Ubiquitin-like protein ATG12 poses a problem of mixed chemistry. At this site, aromatic side chains lie beside an exposed strand edge and among lysines, so a binder must cover hydrophobic surface while accommodating backbone polar groups and positive charge.

The target sequence: MSLSTEHNSATNSEQENQPDKVILLLKAAGNAPVMKKMKWSVSRKQKIHWVVDFIRKYISCAPSESLFLYVNQCFAPAMDAEIGSLYDCFSVEGKLILHYCKTQAWG

The starting nanobody: EVQLVESGGGLVQPGRSLTLSCAASGSISSDDIMGWYRQAPGKQRELVAAIIEDATGYADSVKGRFTISRDNAKNSIYLQMNSLRPEDTALYYCARTVGYYREIKYWGQGTQVTVSS

The two are predicted to dock like this:
Amino acid sequence: MSLSTEHNSATNSEQENQPDKVILLLKAAGNAPVMKKMKWSVSRKQKIHWVVDFIRKYISCAPSESLFLYVNQCFAPAMDAEIGSLYDCFSVEGKLILHYCKTQAWG
Amino acid sequence: EVQLVESGGGLVQPGRSLTLSCAASGSISSDDIMGWYRQAPGKQRELVAAIIEDATGYADSVKGRFTISRDNAKNSIYLQMNSLRPEDTALYYCARTVGYYREIKYWGQGTQVTVSS
């Protein structure tokens, strides 16, 4: 009995390069400054507070100003929520769309 | 006090590749936003790629063709440009954005990329 391994193999062009990063699209709402439209590839493990800090730096938000972040203009995710979990539940066409604004919106 | 110096531009044929480099004279924090901008003659300067920590962002016009990366040991960022097109012809600038409440951008002097047959 000989066993053999398949020698046809495989190759794999596995290209699911998505397991550890997701695509975000960030949109201004209300009076917030509009960022240049770019699609961001971000680690699934990042938390919402990291995204808030990134946006604050990008739009030069003063430390005393508030910034609010919403999924689909519908609800504010928890600051410790993982981006990957939100992406899995709420992405549209391969992007998680987050809105940012300087005034608290209806939640 | 950080200076940015770009290099790697040149004249290439359509479809070819180039790698741009941007060296900083001092330490770059990983939470600074580093970016590549370009300006074609008669047009406004536009952001094409940016990186903060390991997050990367691209404009639609270059997504899939350009890749930004960072080498912290060399205090450098790179732009790998593949499948170049004549419309990618521009002066390319490296930029560093720092500070939460001041939009302070430090710019390099630029490196020319020309794509033409």

All structures and binding effects described here are computed predictions, and none is measured. Numbering runs sequentially along each chain, without an antibody scheme. Each variant carries substitutions in the best binder so far, the incumbent.

## I33L and I52M

I33 in CDR1 rests against target F54, K57 and Y58, and I52 in CDR2 against target W50 and F54. The variant with I33L and I52M outperforms the start in silico and becomes the incumbent.

L33 keeps the same partners, while M52 also reaches target K57. Elsewhere, binder E53 gains a hydrogen bond to target Q46, and binder Y58 and D60 lose their bonds to target K39. Flexible methionine may fit the helix face better, but neither substitution is tested alone.

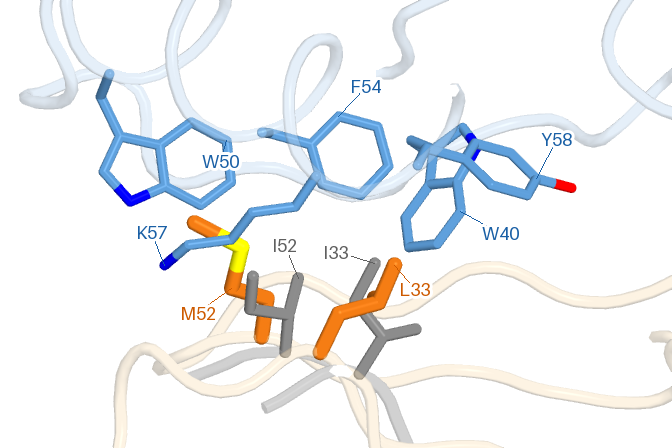
I33L and I52M, with old side chains gray, new ones orange, and target W40, W50, F54, K57 and Y58 blue. Here and below, any dashes link polar atoms that lie close in one sampled model; the text goes by what most predictions agree on, which may be fewer bonds.

## G99Y

G99Y puts a ring on a CDR3 glycine that only grazes target K57. The substitution is predicted to be harmful. Y99 lies against that lysine, while binder D54 loses its packing with target K21. The added contact perhaps fails to repay the cost of fitting so much bulk into the loop.

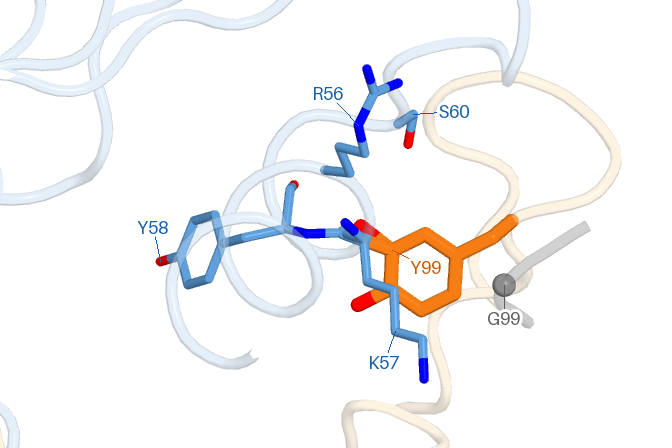
G99Y beside target R56, K57, Y58 and S60.

## D31N and T97E

D31 in CDR1 has a backbone hydrogen bond with target K57, which T97 in CDR3 scarcely reaches. With D31N and T97E, the variant underperforms in silico. N31 hydrogen-bonds to the lysine and leans on it, but E97 finds no stable partner, and the pose shifts, taking binder L33 off target F54. Either the removed charge or the added one could be responsible.

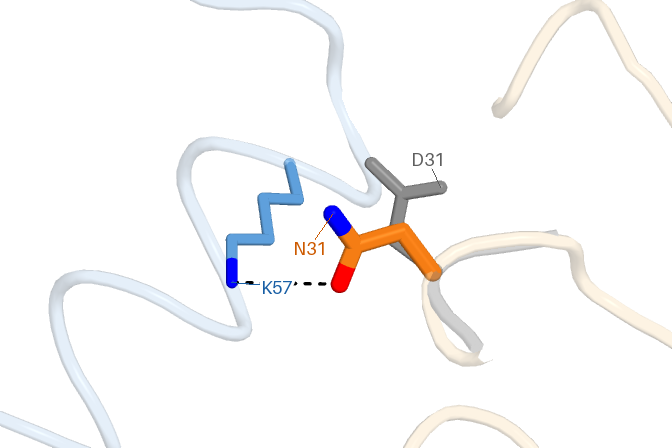
D31N beside target K57.

## M52W and T56Y

M52W and T56Y bring aromatics into CDR2, where M52 touches target W50, F54 and K57, and T56 pairs its backbone with that of target S41. Together they are predicted to be harmful.

W52 adds target D53 to its neighbours. Y56 keeps the pairing, makes a further hydrogen bond to target S41 and touches target K21. However, the binder moves, separating its L33 from target F54 and its E53 from target Q46. The rings seem to gain local contact at the expense of the overall fit.

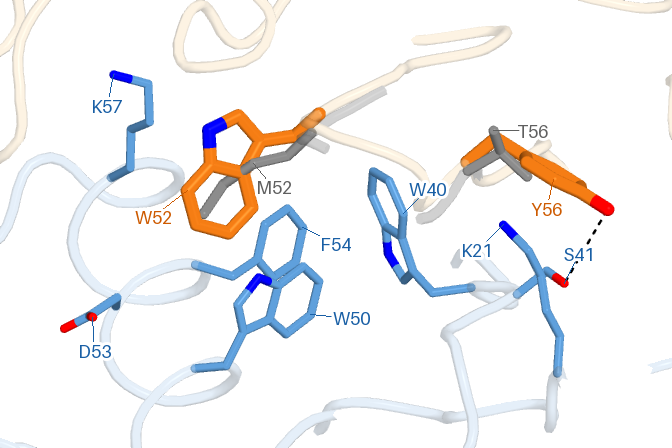
M52W and T56Y among target K21, S41, W50, D53, F54 and K57.

## A50V and G57D

Binder A50 sits on target W40, and binder G57 just brushes target M38, K39 and W40. Combining A50V with G57D is predicted to be harmless but brings no gain, so the incumbent stays. V50 retains the tryptophan contact and D57 forms a salt bridge with target K37, while a shift in pose parts binder L33 from target F54 and binder L47 from target M38. Gains and losses may roughly cancel.

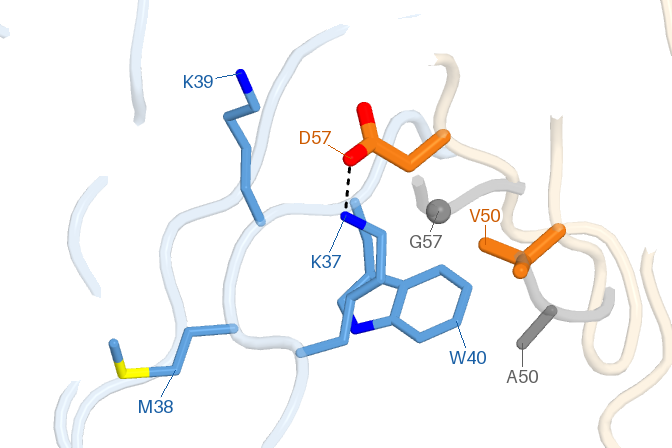
A50V and G57D with target K37, M38, K39 and W40.

## D54E

D54E lengthens a CDR2 acid that touches target K21 and shares a backbone hydrogen bond with it. In silico, the variant underperforms. E54 preserves the bond but loses the packing. Since the charge is unchanged, the shorter side chain probably fits better beside this lysine.

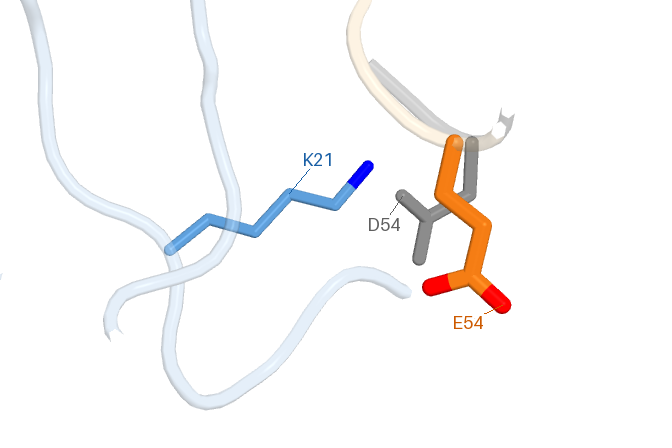
D54E beside target K21.

## G57F

G57F replaces the glycine skimming target M38, K39 and W40 with a large hydrophobic residue. It is predicted to be very harmful. F57 meets target K37 and W40, but the binder is displaced: its D31, L33 and L47 lose, respectively, the backbone bond to target K57 and the contacts with target F54 and M38. There appears to be no room for a ring in the incumbent's pose.

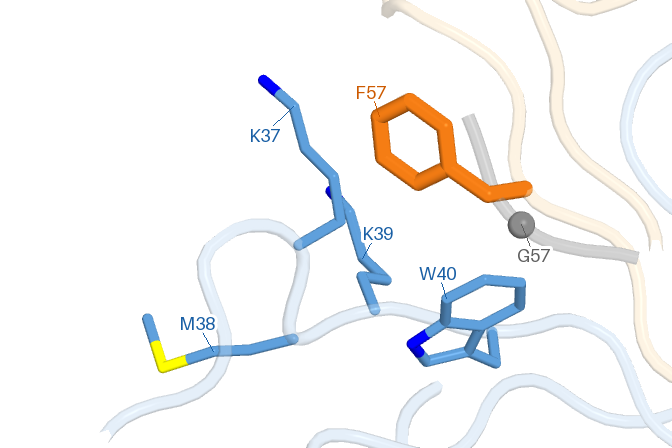
G57F with target K37, M38, K39 and W40.

## A50P

A50P puts proline in place of the alanine against target W40. This variant underperforms by a wide margin in silico. P50 touches target K37 and W40 in an altered pose, with the same losses at binder D31, L33 and L47 as in G57F. Proline restricts the backbone and removes an amide hydrogen, which may distort the strand leading into CDR2.

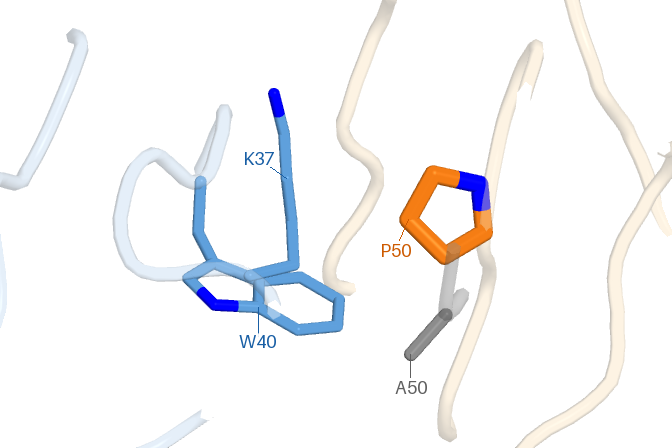
A50P beside target K37 and W40.

## R102P

R102 in CDR3 hydrogen-bonds to the backbone of target S60 and lies along target S60 and A62. R102P is predicted to be helpful and is carried forward. P102 makes only glancing contact with target S60, and binder D54 loses its packing with target K21, so the contacts do not explain the gain. Proline might hold the loop in a favorable shape.

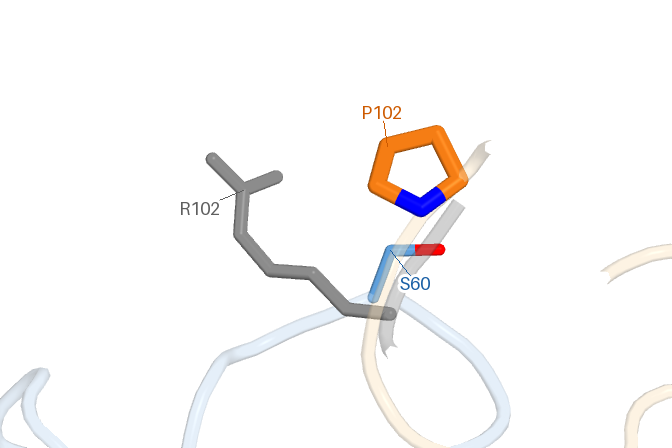
R102P beside target S60.

## G99S

G99S gives a small polar side chain to the glycine at the edge of target K57. The variant outperforms the incumbent in silico and replaces it. S99 hydrogen-bonds to the lysine, and binder D54 again packs against target K21. Set beside G99Y, this suggests that the position suits a compact hydrogen-bonding group better than a bulky ring.

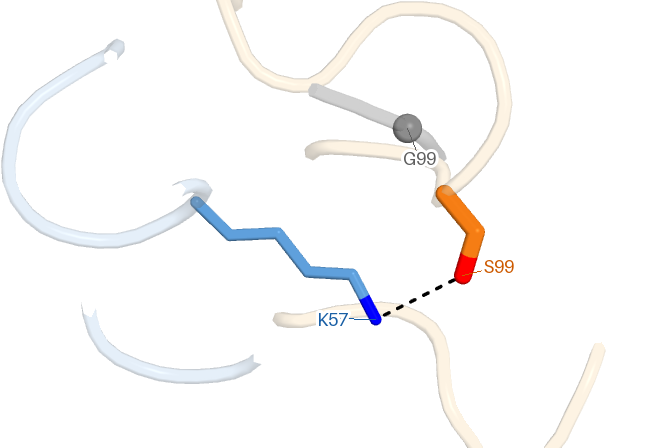
G99S beside target K57.

## A55L

A55 in CDR2 nestles against target V42 and W50. A55L is predicted to be harmless, about level with the incumbent, and is not kept. L55 extends the contact to target W40 and F54. The hydrophobic patch apparently has room for leucine, though the contacts leave unclear why filling it brings no advantage.

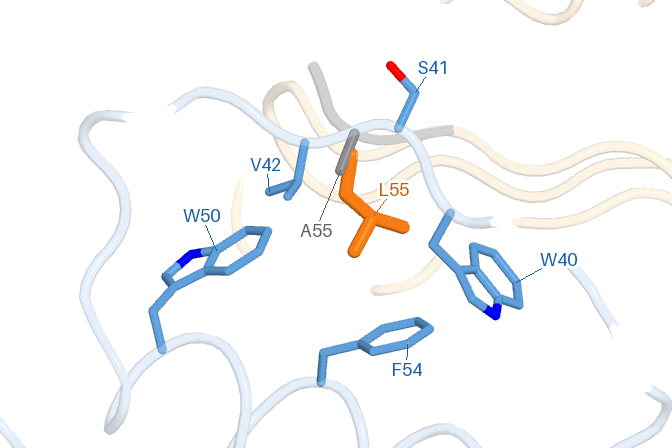
A55L among target W40, S41, V42, W50 and F54.

## G57K

G57K introduces a long, positive side chain where glycine lightly meets target M38, K39 and W40. The variant underperforms severely in silico, and no reliable binding arrangement emerges. With no contacts to inspect, crowding and repulsion from nearby target lysines are only plausible explanations.

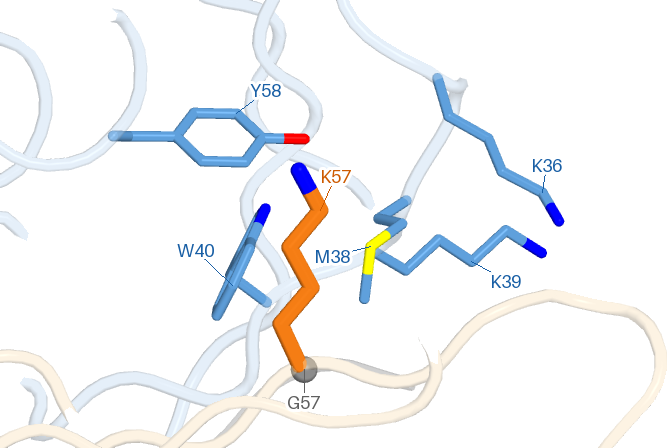
G57K laid onto the earlier pose, near target K36, M38, K39, W40 and Y58.

## D31E and L33G

Binder D31 has its backbone bond with target K57, and binder L33 covers target F54, K57 and Y58. The pair D31E and L33G is predicted to be very harmful, and the binder cannot be placed with confidence. Stripping the leucine from the aromatic patch is the likelier cause, although its effect is not isolated.

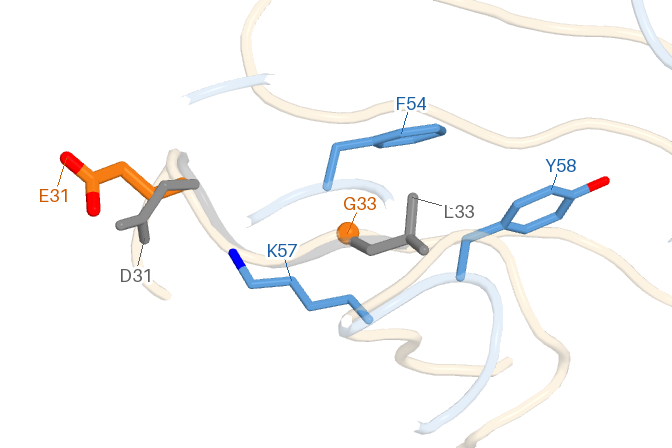
D31E and L33G laid onto the earlier pose, near target F54, K57 and Y58.

## A55G

A55G removes the methyl group that touches target V42 and W50. In silico the variant underperforms greatly, leaving no trustworthy pose. Since leucine is tolerated, the position seems to need some hydrophobic side chain, and glycine may also loosen the loop.

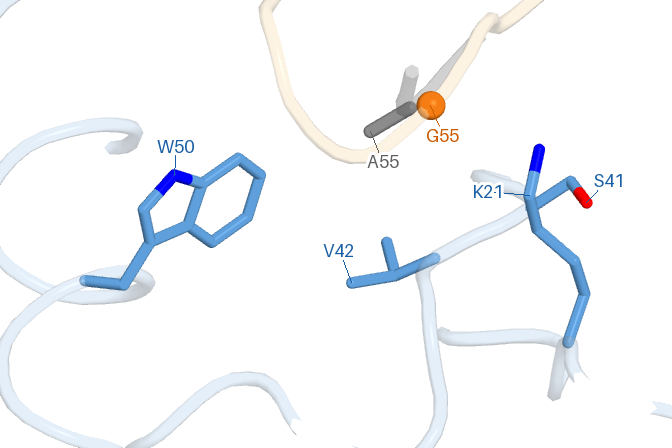
A55G laid onto the earlier pose, near target K21, S41, V42 and W50.

## A55G and T56E

Here A55G comes with T56E, changing both the alanine on target V42 and W50 and the threonine paired with target S41. The combination is predicted to be strongly harmful. In a shifted pose, E56 keeps the backbone pairing and forms a salt bridge with target K21, but G55 hardly reaches the patch and binder E46 loses its bridge to target K36. The new charge pair apparently cannot make up for the missing methyl.

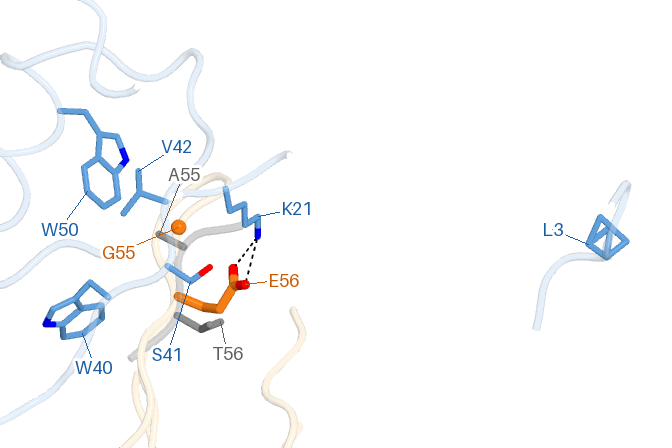
A55G and T56E with target K21, W40, S41, V42 and W50.

## T56E and E103Y

Binder T56 pairs with the backbone of target S41, while E103 in CDR3 touches target A62. A variant carrying T56E and E103Y underperforms in silico. E56 maintains the pairing, this time without a salt bridge. Y103 settles on target R56, K57 and S60, while binder P102 loses contact with the first two. The tyrosine may displace its neighbour, but the glutamate could contribute too.

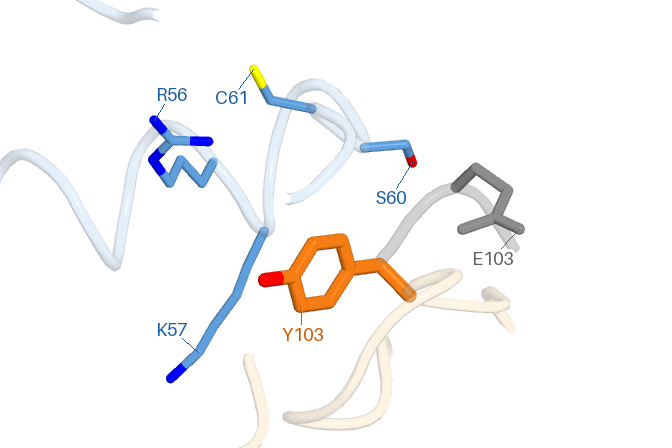
E103Y beside target R56, K57, S60 and C61.

## Y58W

Y58W enlarges a CDR2 aromatic that has only marginal contact with target M38 and K39. The change is predicted to be harmful. W58 spreads over target I23, K39, W40 and S41 and pairs with the backbone of that lysine. The binder shifts, however, and its E46, L47 and T97 lose contact with target K36, W40 and K57, respectively. Those losses probably outweigh the local gain.

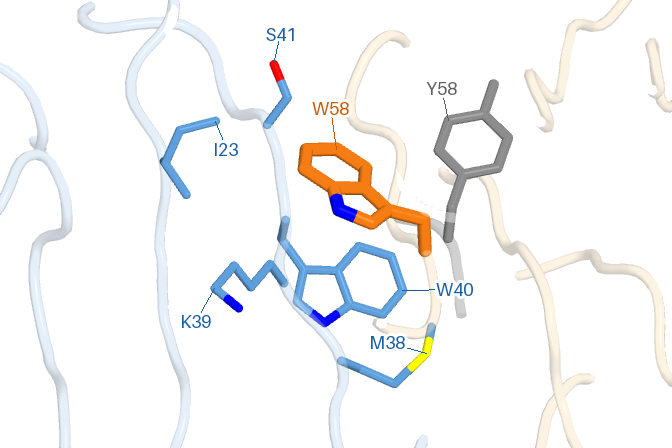
Y58W among target I23, M38, K39, W40 and S41.

## G57T

G57T places a small, branched side chain on the glycine bordering target M38, K39 and W40. The variant underperforms heavily in silico. T57 touches target K37 and W40 and hydrogen-bonds to the backbone of target K39, but the pose changes and binder L33 leaves target F54 and K57. Even modest bulk seems to move the binder. The earlier aspartate variant also moves, perhaps compensated by its salt bridge or the accompanying A50V.

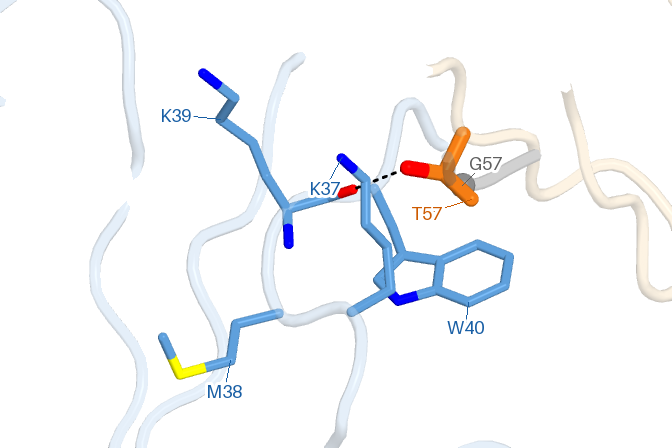
G57T with target K37, M38, K39 and W40.

## T56I

T56I keeps the branching but removes the hydroxyl of the residue whose backbone pairs with target S41. It is predicted to be very harmful. The pose shifts and I56 has no lasting target contact. Tyrosine and glutamate both preserve the pairing, so a polar group may help at this strand edge, though the contacts do not show how.

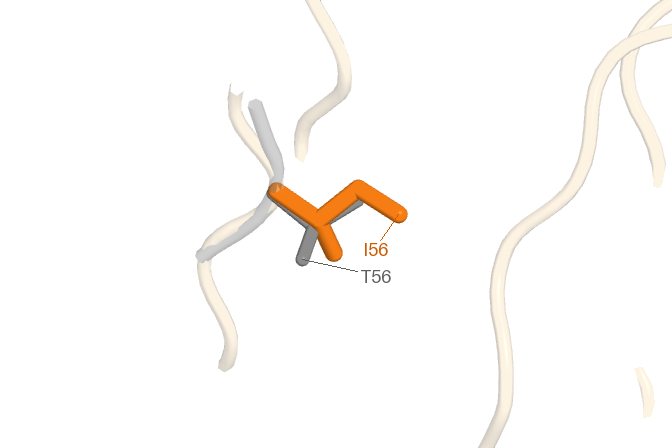
T56I, with no target residue close enough to be drawn.

## What the target wants

The best design carries I33L, I52M, G99S and R102P. It far outperforms the start in silico, and its interface is predicted with confidence.

Its sequence: EVQLVESGGGLVQPGRSLTLSCAASGSISSDDLMGWYRQAPGKQRELVAAIMEDATGYADSVKGRFTISRDNAKNSIYLQMNSLRPEDTALYYCARTVSYYPEIKYWGQGTQVTVSS

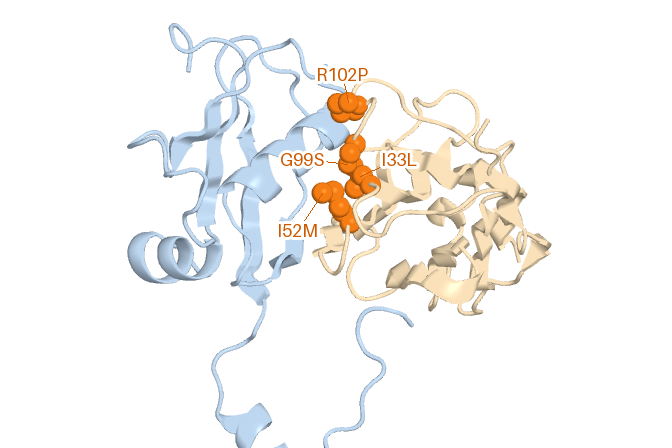
The final complex, with the target pale blue, the binder pale orange and the side chains that differ from the start as orange spheres.

The predictions favor moderately sized hydrophobic side chains over the target's aromatic patch. Binder L33 and M52 cover the helix bearing target W50, F54 and Y58, while binder L47 and A50 meet target W40. Binder position 55 needs a side chain against target V42 and W50, with alanine and leucine serving about equally.

Around this core, they favor compact polar residues: binder D31 and S99 at target K57, D54 at target K21, and T56 paired with target S41. Binder E53 hydrogen-bonds to target Q46 and W50, and binder E46 forms a salt bridge with target K36. Proline suits binder position 102, where it finally rests against target R56, K57 and P63, and glycine is the safest choice at binder position 57.

In the binder, the predictions argue against proline at 50, glutamate at 54, glycine at 55, isoleucine at 56, and larger aromatics at 57, 58 or 99. They generally favor keeping the whole interface seated over adding local contacts that shift it.